# A minibinder against a Cupriavidus taiwanensis adenylate cyclase family protein

A tyrosine, able both to stack against side chains and to form hydrogen bonds, stood out on the helical site of this target, an adenylate cyclase family protein from Cupriavidus taiwanensis. All structures and binding outcomes below were computational estimates, and none was measured.

Target sequence: MRHQKLLKRGRRMAQLDIQQRHRARIAAKKLRYATEFFASLFPATKLKRFRNHLSDLQDDLGWRNDMAVADGLLRSLGVENEGLALSTGYARGYLAGRVDADNQALRRLWKSFKAARLPILRAG

Starting binder, 75 residues: SENLEVVEMLIRDADEQMELSEAEIAALRADDDMDDEEKEEEIEFLKAYIIYLKKSKGVFKGLYEEVEEAEAAAQ

The two are predicted to dock like this:
């Protein structure tokens, strides 16, 4: 499953929103710092569930960037080919629906991430 | 091409969502703690979602063929 190769050429047009890419990089960096901080405070076995949640969140953020590129390609395809306007419109709607559901999953994963904290900070 | 790769990704995503939805139905049927009526309502929703996913995959397969033809004709 090599989605990065699929979307690599789209980057040559600089079509990705610079702000979206910057925010994604900052979010990934913050998550990496949080993972390293918590790993240093806990035994590895107690952190497994926590790390799985964090890994899922990082994968989700990467997926959102890929979907934004895919949406742009579908839009261009439908504009350039009038006979494809309906099917590409359908595909863009499907993709938007998947992204919206993924936003709700992201909120649930974030909530689980916070709830998975161990009582090291509040051992009282 | 990039266009074909995007449409292939959509087809794969629909298959993955169907697989996940079928697994969720199986997990719900095995859940002894959930209310039977709530369980059946969720299963009915997931079945409707699978029908939607099957329809979507059909649309994407048709789109794939049309893009293939259009790109071949551009030579």
């Amino acid at each position: 499953m090599r989605h990065q190769k699929l979307l690599k050429r789209g980057r040559r047009m600089a079509q990705l929103d610079i702000q979206q890419r910057h925010r994604a990089r900052i979010a990934a960096k913050k998550l990496r710092y949080a993972t390293e901080f918590f790993a240093s405070l806990f035994p590895a076995t107690k952190l497994k569930r926590f790390r799985n949640h964090l890994s899922d969140l990082q994968d989700d953020l990467g997926w959102r960037n890929d979907m934004a590129v895919a949406d742009g390609l579908l839009r261009s395809l439908g504009v350039e080919n009038e006979g494809l306007a309906l099917s590409t419109g359908y595909a863009r709607g499907y993709l938007a629906g998947r992204v919206d559901a993924d936003n709700q999953a992201l909120r649930r994963l974030w909530k689980s991430f916070k709830a998975a904290r161990l009582p090291i900070l509040r051992a009282g | 091409s990039e266009n074909l790769e995007v449409v292939e990704m959509l087809i794969r995503d629909a298959d993955e969502q169907m697989e996940l939805s079928e697994a969720e139905i199986a997990a719900l049927r095995a859940d002894d703690d959930m209310d039977d009526e709530e369980k059946e309502e969720e299963i009915e929703f997931l079945k409707a979602y699978i029908i939607y996913l099957k329809k979507s995959k059909g649309v994407f397969k048709g789109l794939y063929e049309e893009v293939e033809e259009a790109e071949a004709a551009a030579q």

That tyrosine, target Tyr94, met both binder helices. Helix 1 also laid Val6, Met9 and Leu10 across a hydrophobic target patch around Met67 and Leu74, while its Asp13 formed a salt bridge with target Arg98. Helix 2 ran along the target from Tyr94 to Leu84, presenting Ser56, Val59, Phe60 and Leu63. Each mutant was made from the running best and compared with it.

## The ends of the helices and the Tyr90 flank

V67P sharply reduced predicted binding and was dropped. Binder Val67, late in helix 2, had rested against target Leu77, whereas proline made no lasting contact. Proline also lacks the backbone NH that a helix uses for hydrogen bonding, so it may have loosened this end of the interface.

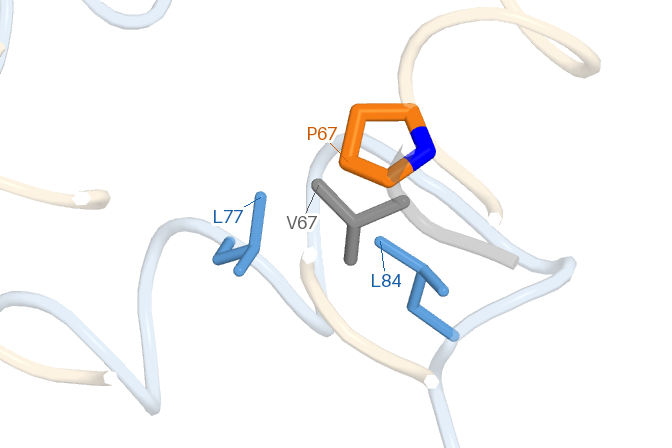
V67P beside target Leu77 and Leu84, with the old side chain in gray, the new one in orange and target residues in blue. Dashes in these pictures mark polar contacts in a single prediction; the text counts only contacts that most of the models share.

E2P/V59I improved predicted binding and became the running best. Binder position 2 only grazed target Leu73, before and after. In helix 2, Ile59 kept valine's contact with target Tyr90 but not the one with Ser87. A larger aliphatic group may suit the ring, and proline often suits a helix's first turn, but neither mutation was tested alone.

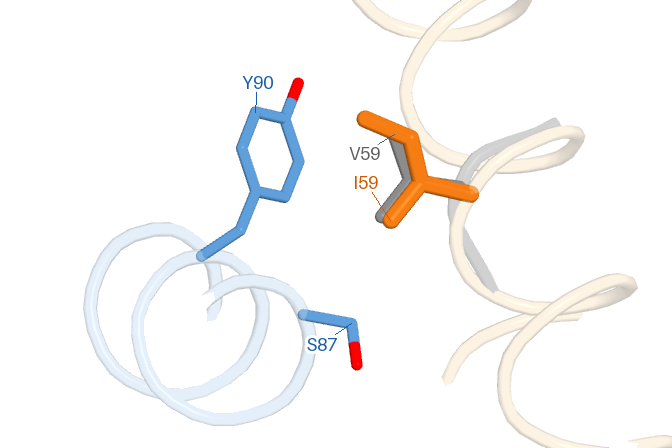
V59I with target Ser87 and Tyr90.

## Helix 1 and the hydrophobic patch

With L10I/Q17E, predicted affinity decreased steeply, and the pair was discarded. Binder Leu10 had touched target Leu74 and Tyr94, and Gln17 had lain against target Arg98; the mutant could not be placed reliably on the target. Isoleucine branches closer to the backbone and may have fitted poorly, although the glutamate could also have been responsible.

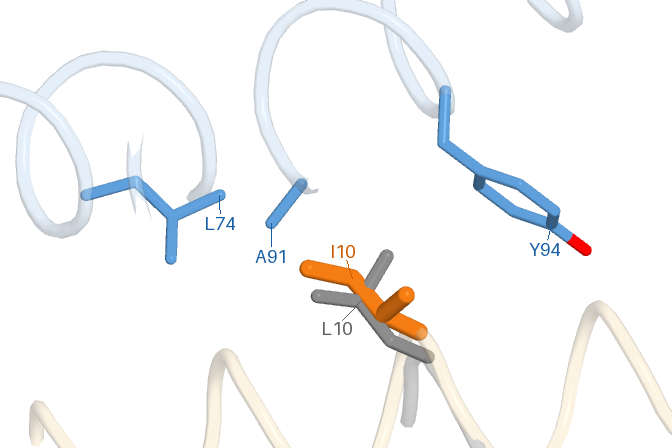
L10I overlaid on the earlier pose, with target Leu74, Ala91 and Tyr94.

M9Y left predicted binding about unchanged and was not kept. The new tyrosine preserved methionine's contact with target Met67 and added a hydrogen bond to target Trp63, but binder Leu10 lost touch with target Leu74. The gain and loss may have cancelled.

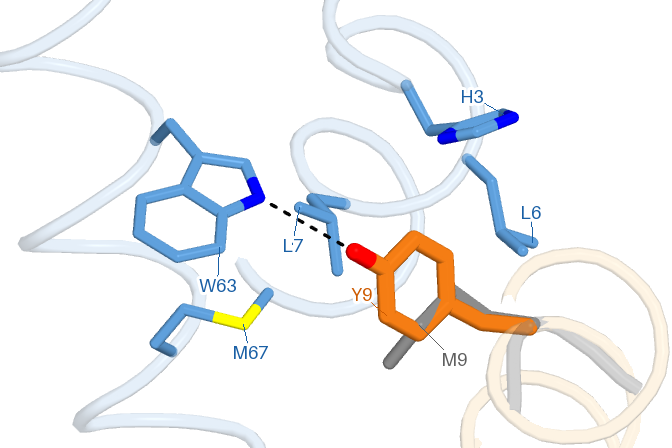
M9Y with target His3, Leu6, Leu7, Trp63 and Met67, the old binder overlaid on the new pose.

L10R/A70R was predicted to diminish binding greatly and was rejected. No dependable binding arrangement emerged. Binder Ala70 had only brushed target Asn81, whereas Leu10 had sat between target Leu74 and Tyr94. A charge in that nonpolar space was the likelier cause, though the pairing left this unproven.

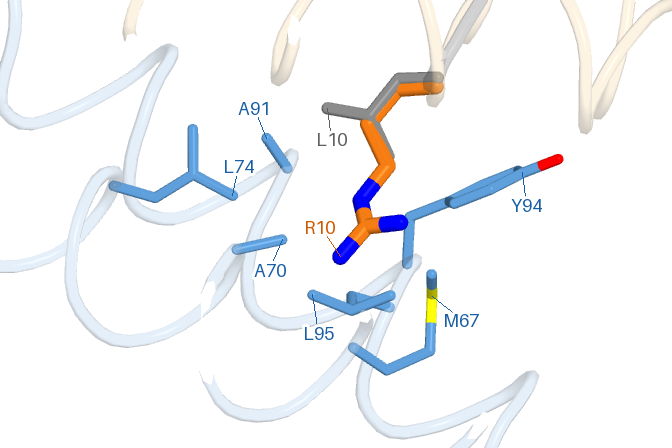
L10R overlaid on the earlier pose, with target Met67, Ala70, Leu74, Ala91, Tyr94 and Leu95.

## Helix 2 and the target's tyrosines

Predicted affinity increased with I51P, which was carried into the running best. Neither isoleucine nor proline at this helix 2 position made a stable contact with the target, so the contacts did not explain the gain. Proline usually disrupts helices, which made this a poor basis for a general rule.

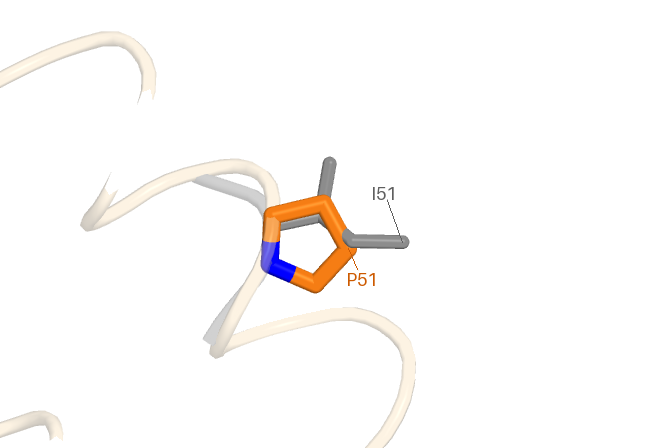
I51P with the old binder overlaid on the new pose and no target residue near enough to draw.

F60D/E66N strongly reduced predicted binding and was set aside. Binder Phe60 had nestled against target Tyr90, Ala91 and Tyr94, and Glu66 against target Leu84, but the mutant had no reliable placement. Exchanging an aromatic ring for a short, charged side chain probably cost hydrophobic packing, although the share due to E66N was unknown.

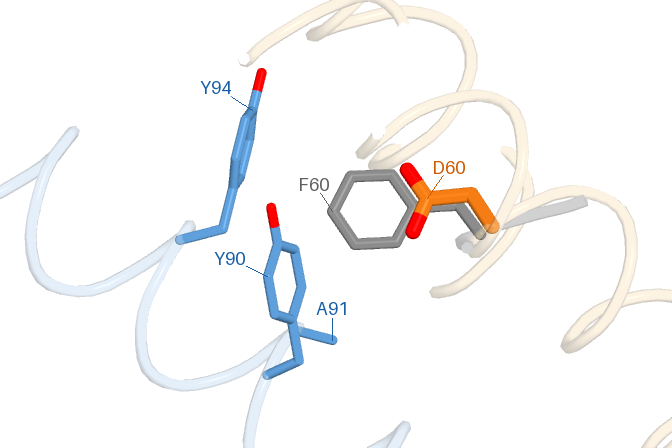
F60D overlaid on the earlier pose, with target Tyr90, Ala91 and Tyr94.

I59K brought a large decrease in predicted affinity, so isoleucine stayed. Binder Ile59 had leaned on target Tyr90, while lysine found no steady partner. The binder also shifted, and its Leu63 lost contact with target Thr88. Since valine and isoleucine both reached the ring, this position appeared to favor a branched, nonpolar side chain over a long, charged one.

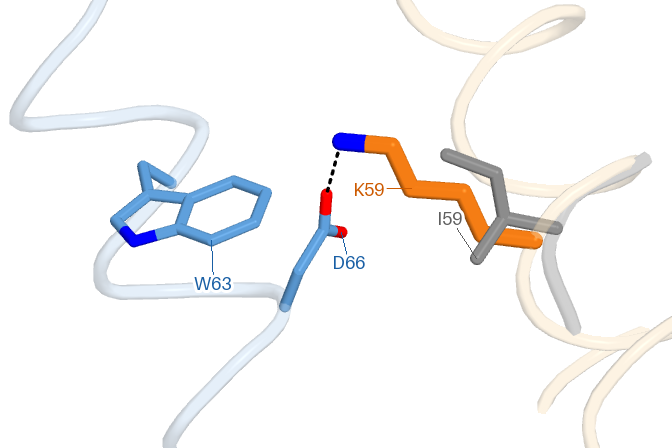
I59K with target Trp63 and Asp66, the old binder overlaid on the new pose.

## The rim and positions beyond it

For N3Y/D31N, predicted binding was reduced, and the running best stood. Binder Tyr3 kept asparagine's contact with target Leu77 and also reached Leu73, against which binder Pro2 now settled too. Position 31, in the binder's loop, made no lasting contact in either form. The added contacts did not account for the decline, and neither mutation could be singled out.

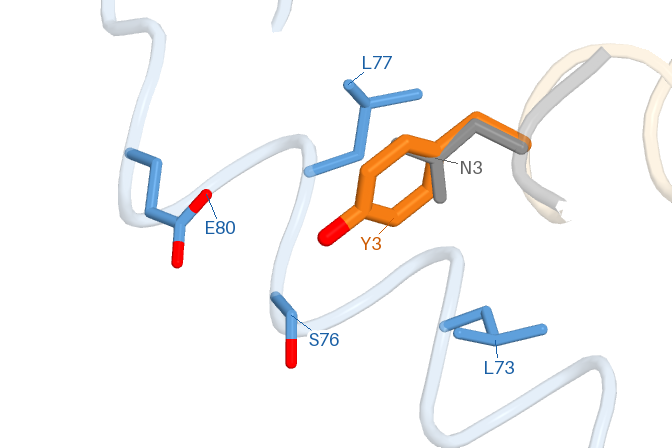
N3Y with target Leu73, Ser76, Leu77 and Glu80.

V7I made little difference to predicted binding and was not adopted. Although next to Val6 in helix 1, neither side chain steadily engaged the target, so the extra carbon presumably had little to contribute.

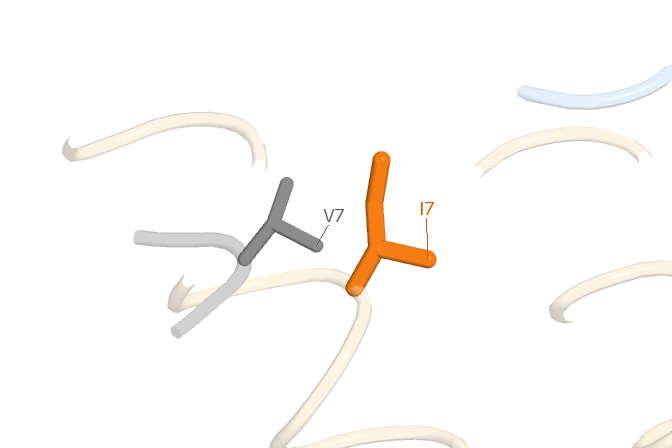
V7I, with no target residue near enough to draw.

E42R was predicted to boost binding and joined the running best. This helix 2 position had no persistent target contact as glutamate or arginine. Reversing its charge may have altered interactions within the binder, but the interface offered no direct explanation.

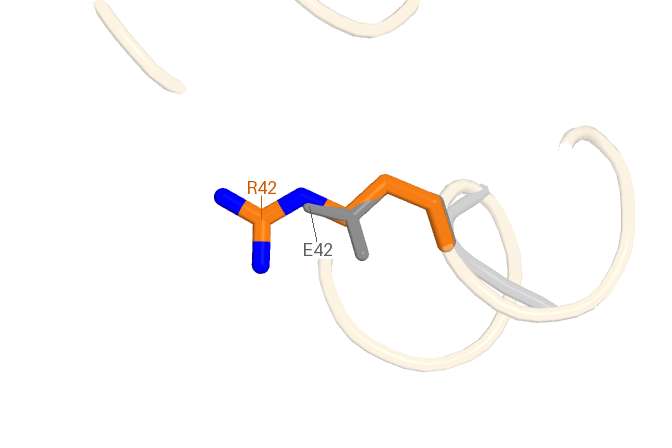
E42R with the old binder overlaid on the new pose and no target residue close enough to show.

## Across the two-helix face

F60L/E66R left predicted affinity essentially level and was not retained. Binder Leu60 still touched target Ala91 but gave up phenylalanine's contacts with Tyr90 and Tyr94. Binder Arg66 stayed against target Leu84 and added a hydrogen bond to the backbone of Gly83. That bond may have offset the lost packing, or leucine may simply have been hydrophobic enough.

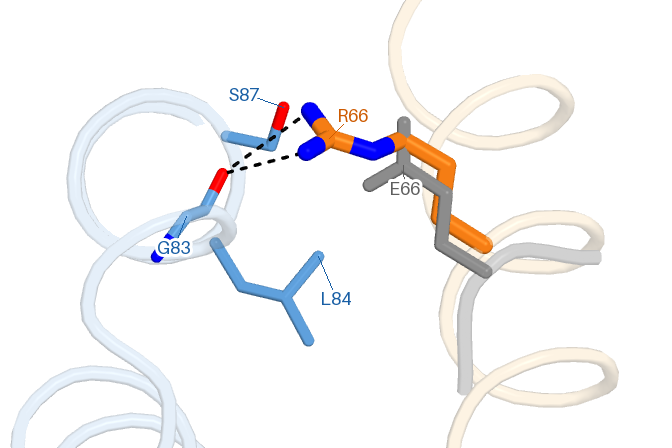
E66R with target Gly83, Leu84 and Ser87.

Predicted binding was about the same after V6L, so valine remained. In helix 1, leucine met the same target residues, Ala70, Leu73 and Leu74. This nonpolar patch seemed to accept a larger aliphatic side chain without rewarding it.

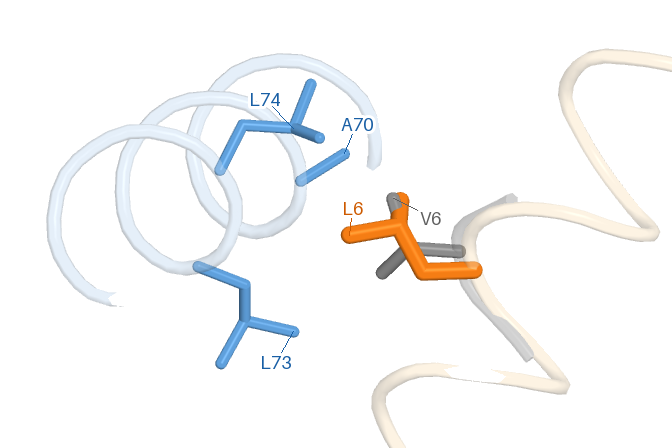
V6L with target Ala70, Leu73 and Leu74.

V6I/L63Y produced no clear change in predicted affinity and was passed over. Binder Ile6 kept valine's partners. Binder Tyr63 lost target Leu84, kept Ser87 and Thr88, reached Leu74 and Ala91, and formed a hydrogen bond with Thr88. Binder Glu66 also gained a hydrogen bond to target Ser87. There was apparently room for a ring, but the new bonds may have done little more than replace bonds to water.

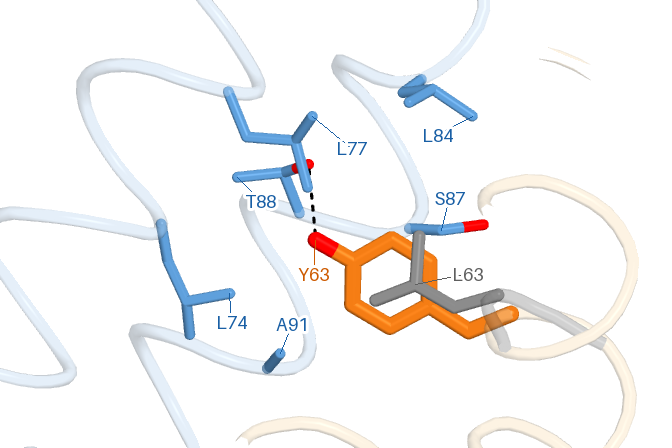
L63Y with target Leu74, Leu77, Leu84, Ser87, Thr88 and Ala91.

## Around Tyr90, Tyr94 and Arg98

D13W/F60M greatly diminished predicted binding and was dropped. The mutant could not be positioned with confidence. Binder Asp13 had made a hydrogen bond to target Tyr94 and a salt bridge with Arg98, a pairing that bulky, neutral tryptophan could not reproduce. Methionine removed the binder's ring from beside target Tyr90, Ala91 and Tyr94, but leucine had been tolerated there alongside E66R, making D13W the stronger suspect.

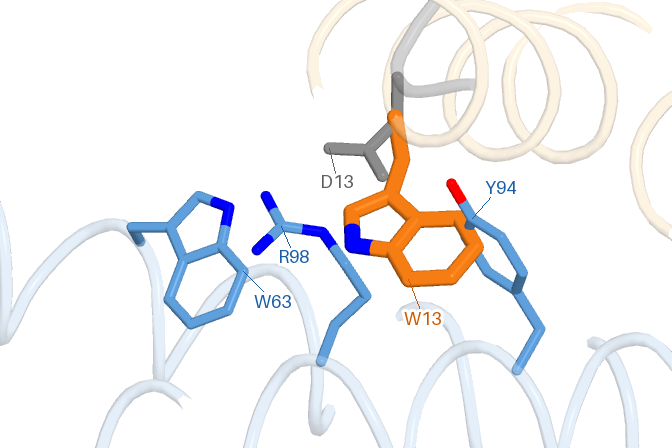
D13W overlaid on the earlier pose, with target Trp63, Tyr94 and Arg98.

With A48G/K55E, predicted binding was effectively unchanged, and neither mutation was kept. In helix 2, position 48 had no stable target contact either way, and Glu55 lost only the glancing touch that lysine had made on target Tyr90. Both positions seemed peripheral.

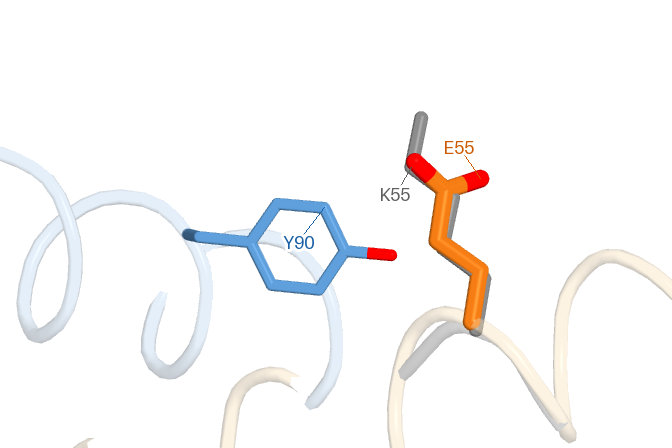
K55E with target Tyr90.

L53F scarcely moved predicted affinity and was not carried forward. Leucine and phenylalanine at this helix 2 position both lay against target Tyr94, suggesting that an aliphatic surface served as well as an aromatic one.

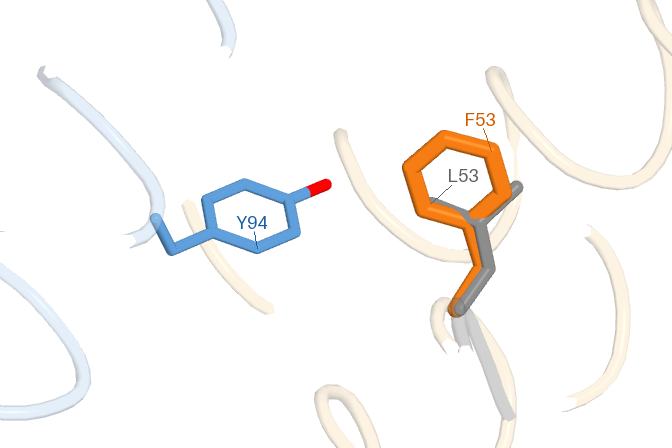
L53F with target Tyr94, the old binder overlaid on the new pose.

Predicted affinity decreased sharply with D13Y/E66A, which was rejected. No trustworthy pose was found. Tyrosine removed the binder carboxylate that had linked target Tyr94 and Arg98, and alanine shortened the side chain that had rested on target Leu84. The resemblance to D13W/F60M pointed to position 13, although neither mutant isolated it.

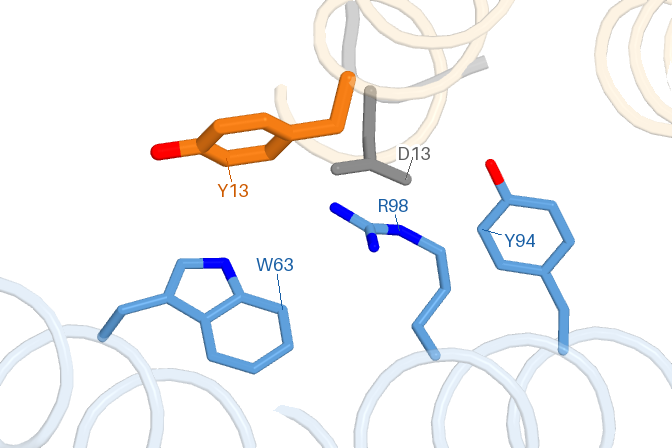
D13Y overlaid on the earlier pose, with target Trp63, Tyr94 and Arg98.

## The whole interface

The overall best design carried E2P/E42R/I51P/V59I. Its predicted binding was greatly improved over the start, and its interface was modelled with confidence.

Final sequence: SPNLEVVEMLIRDADEQMELSEAEIAALRADDDMDDEEKEERIEFLKAYIPYLKKSKGIFKGLYEEVEEAEAAAQ

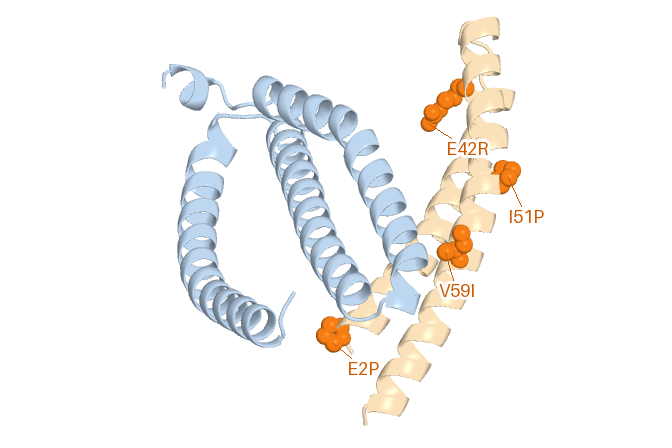
The final complex, with the target in pale blue, the binder in pale orange and side chains that differ from the start as orange spheres.

The predictions favored a binder that surrounded target Tyr90 and Tyr94 with hydrophobic side chains and a few well-placed polar groups. On helix 1, that meant leucine at position 10, against target Leu74, Tyr94 and Leu95, and aspartate at 13, bridging target Tyr94 and Arg98; both preferences were inferred from double mutants. On helix 2, it meant a branched aliphatic residue at 59, a sizeable hydrophobic one at 60, and valine at 67 against target Leu77. Binder Ser56 hydrogen-bonded to target Tyr90 but was never varied.

The predictions allowed more freedom elsewhere on the binder: valine, leucine or isoleucine at 6, and aromatic replacements at 9, 53 and 63, although extra bulk or hydrogen bonds brought no clear gain. They also favored Arg42 and Pro51, for reasons the contacts did not reveal. They argued against lysine at 59 and proline at 67 and, less certainly, against isoleucine or arginine at 10, large aromatics at 13 and aspartate at 60.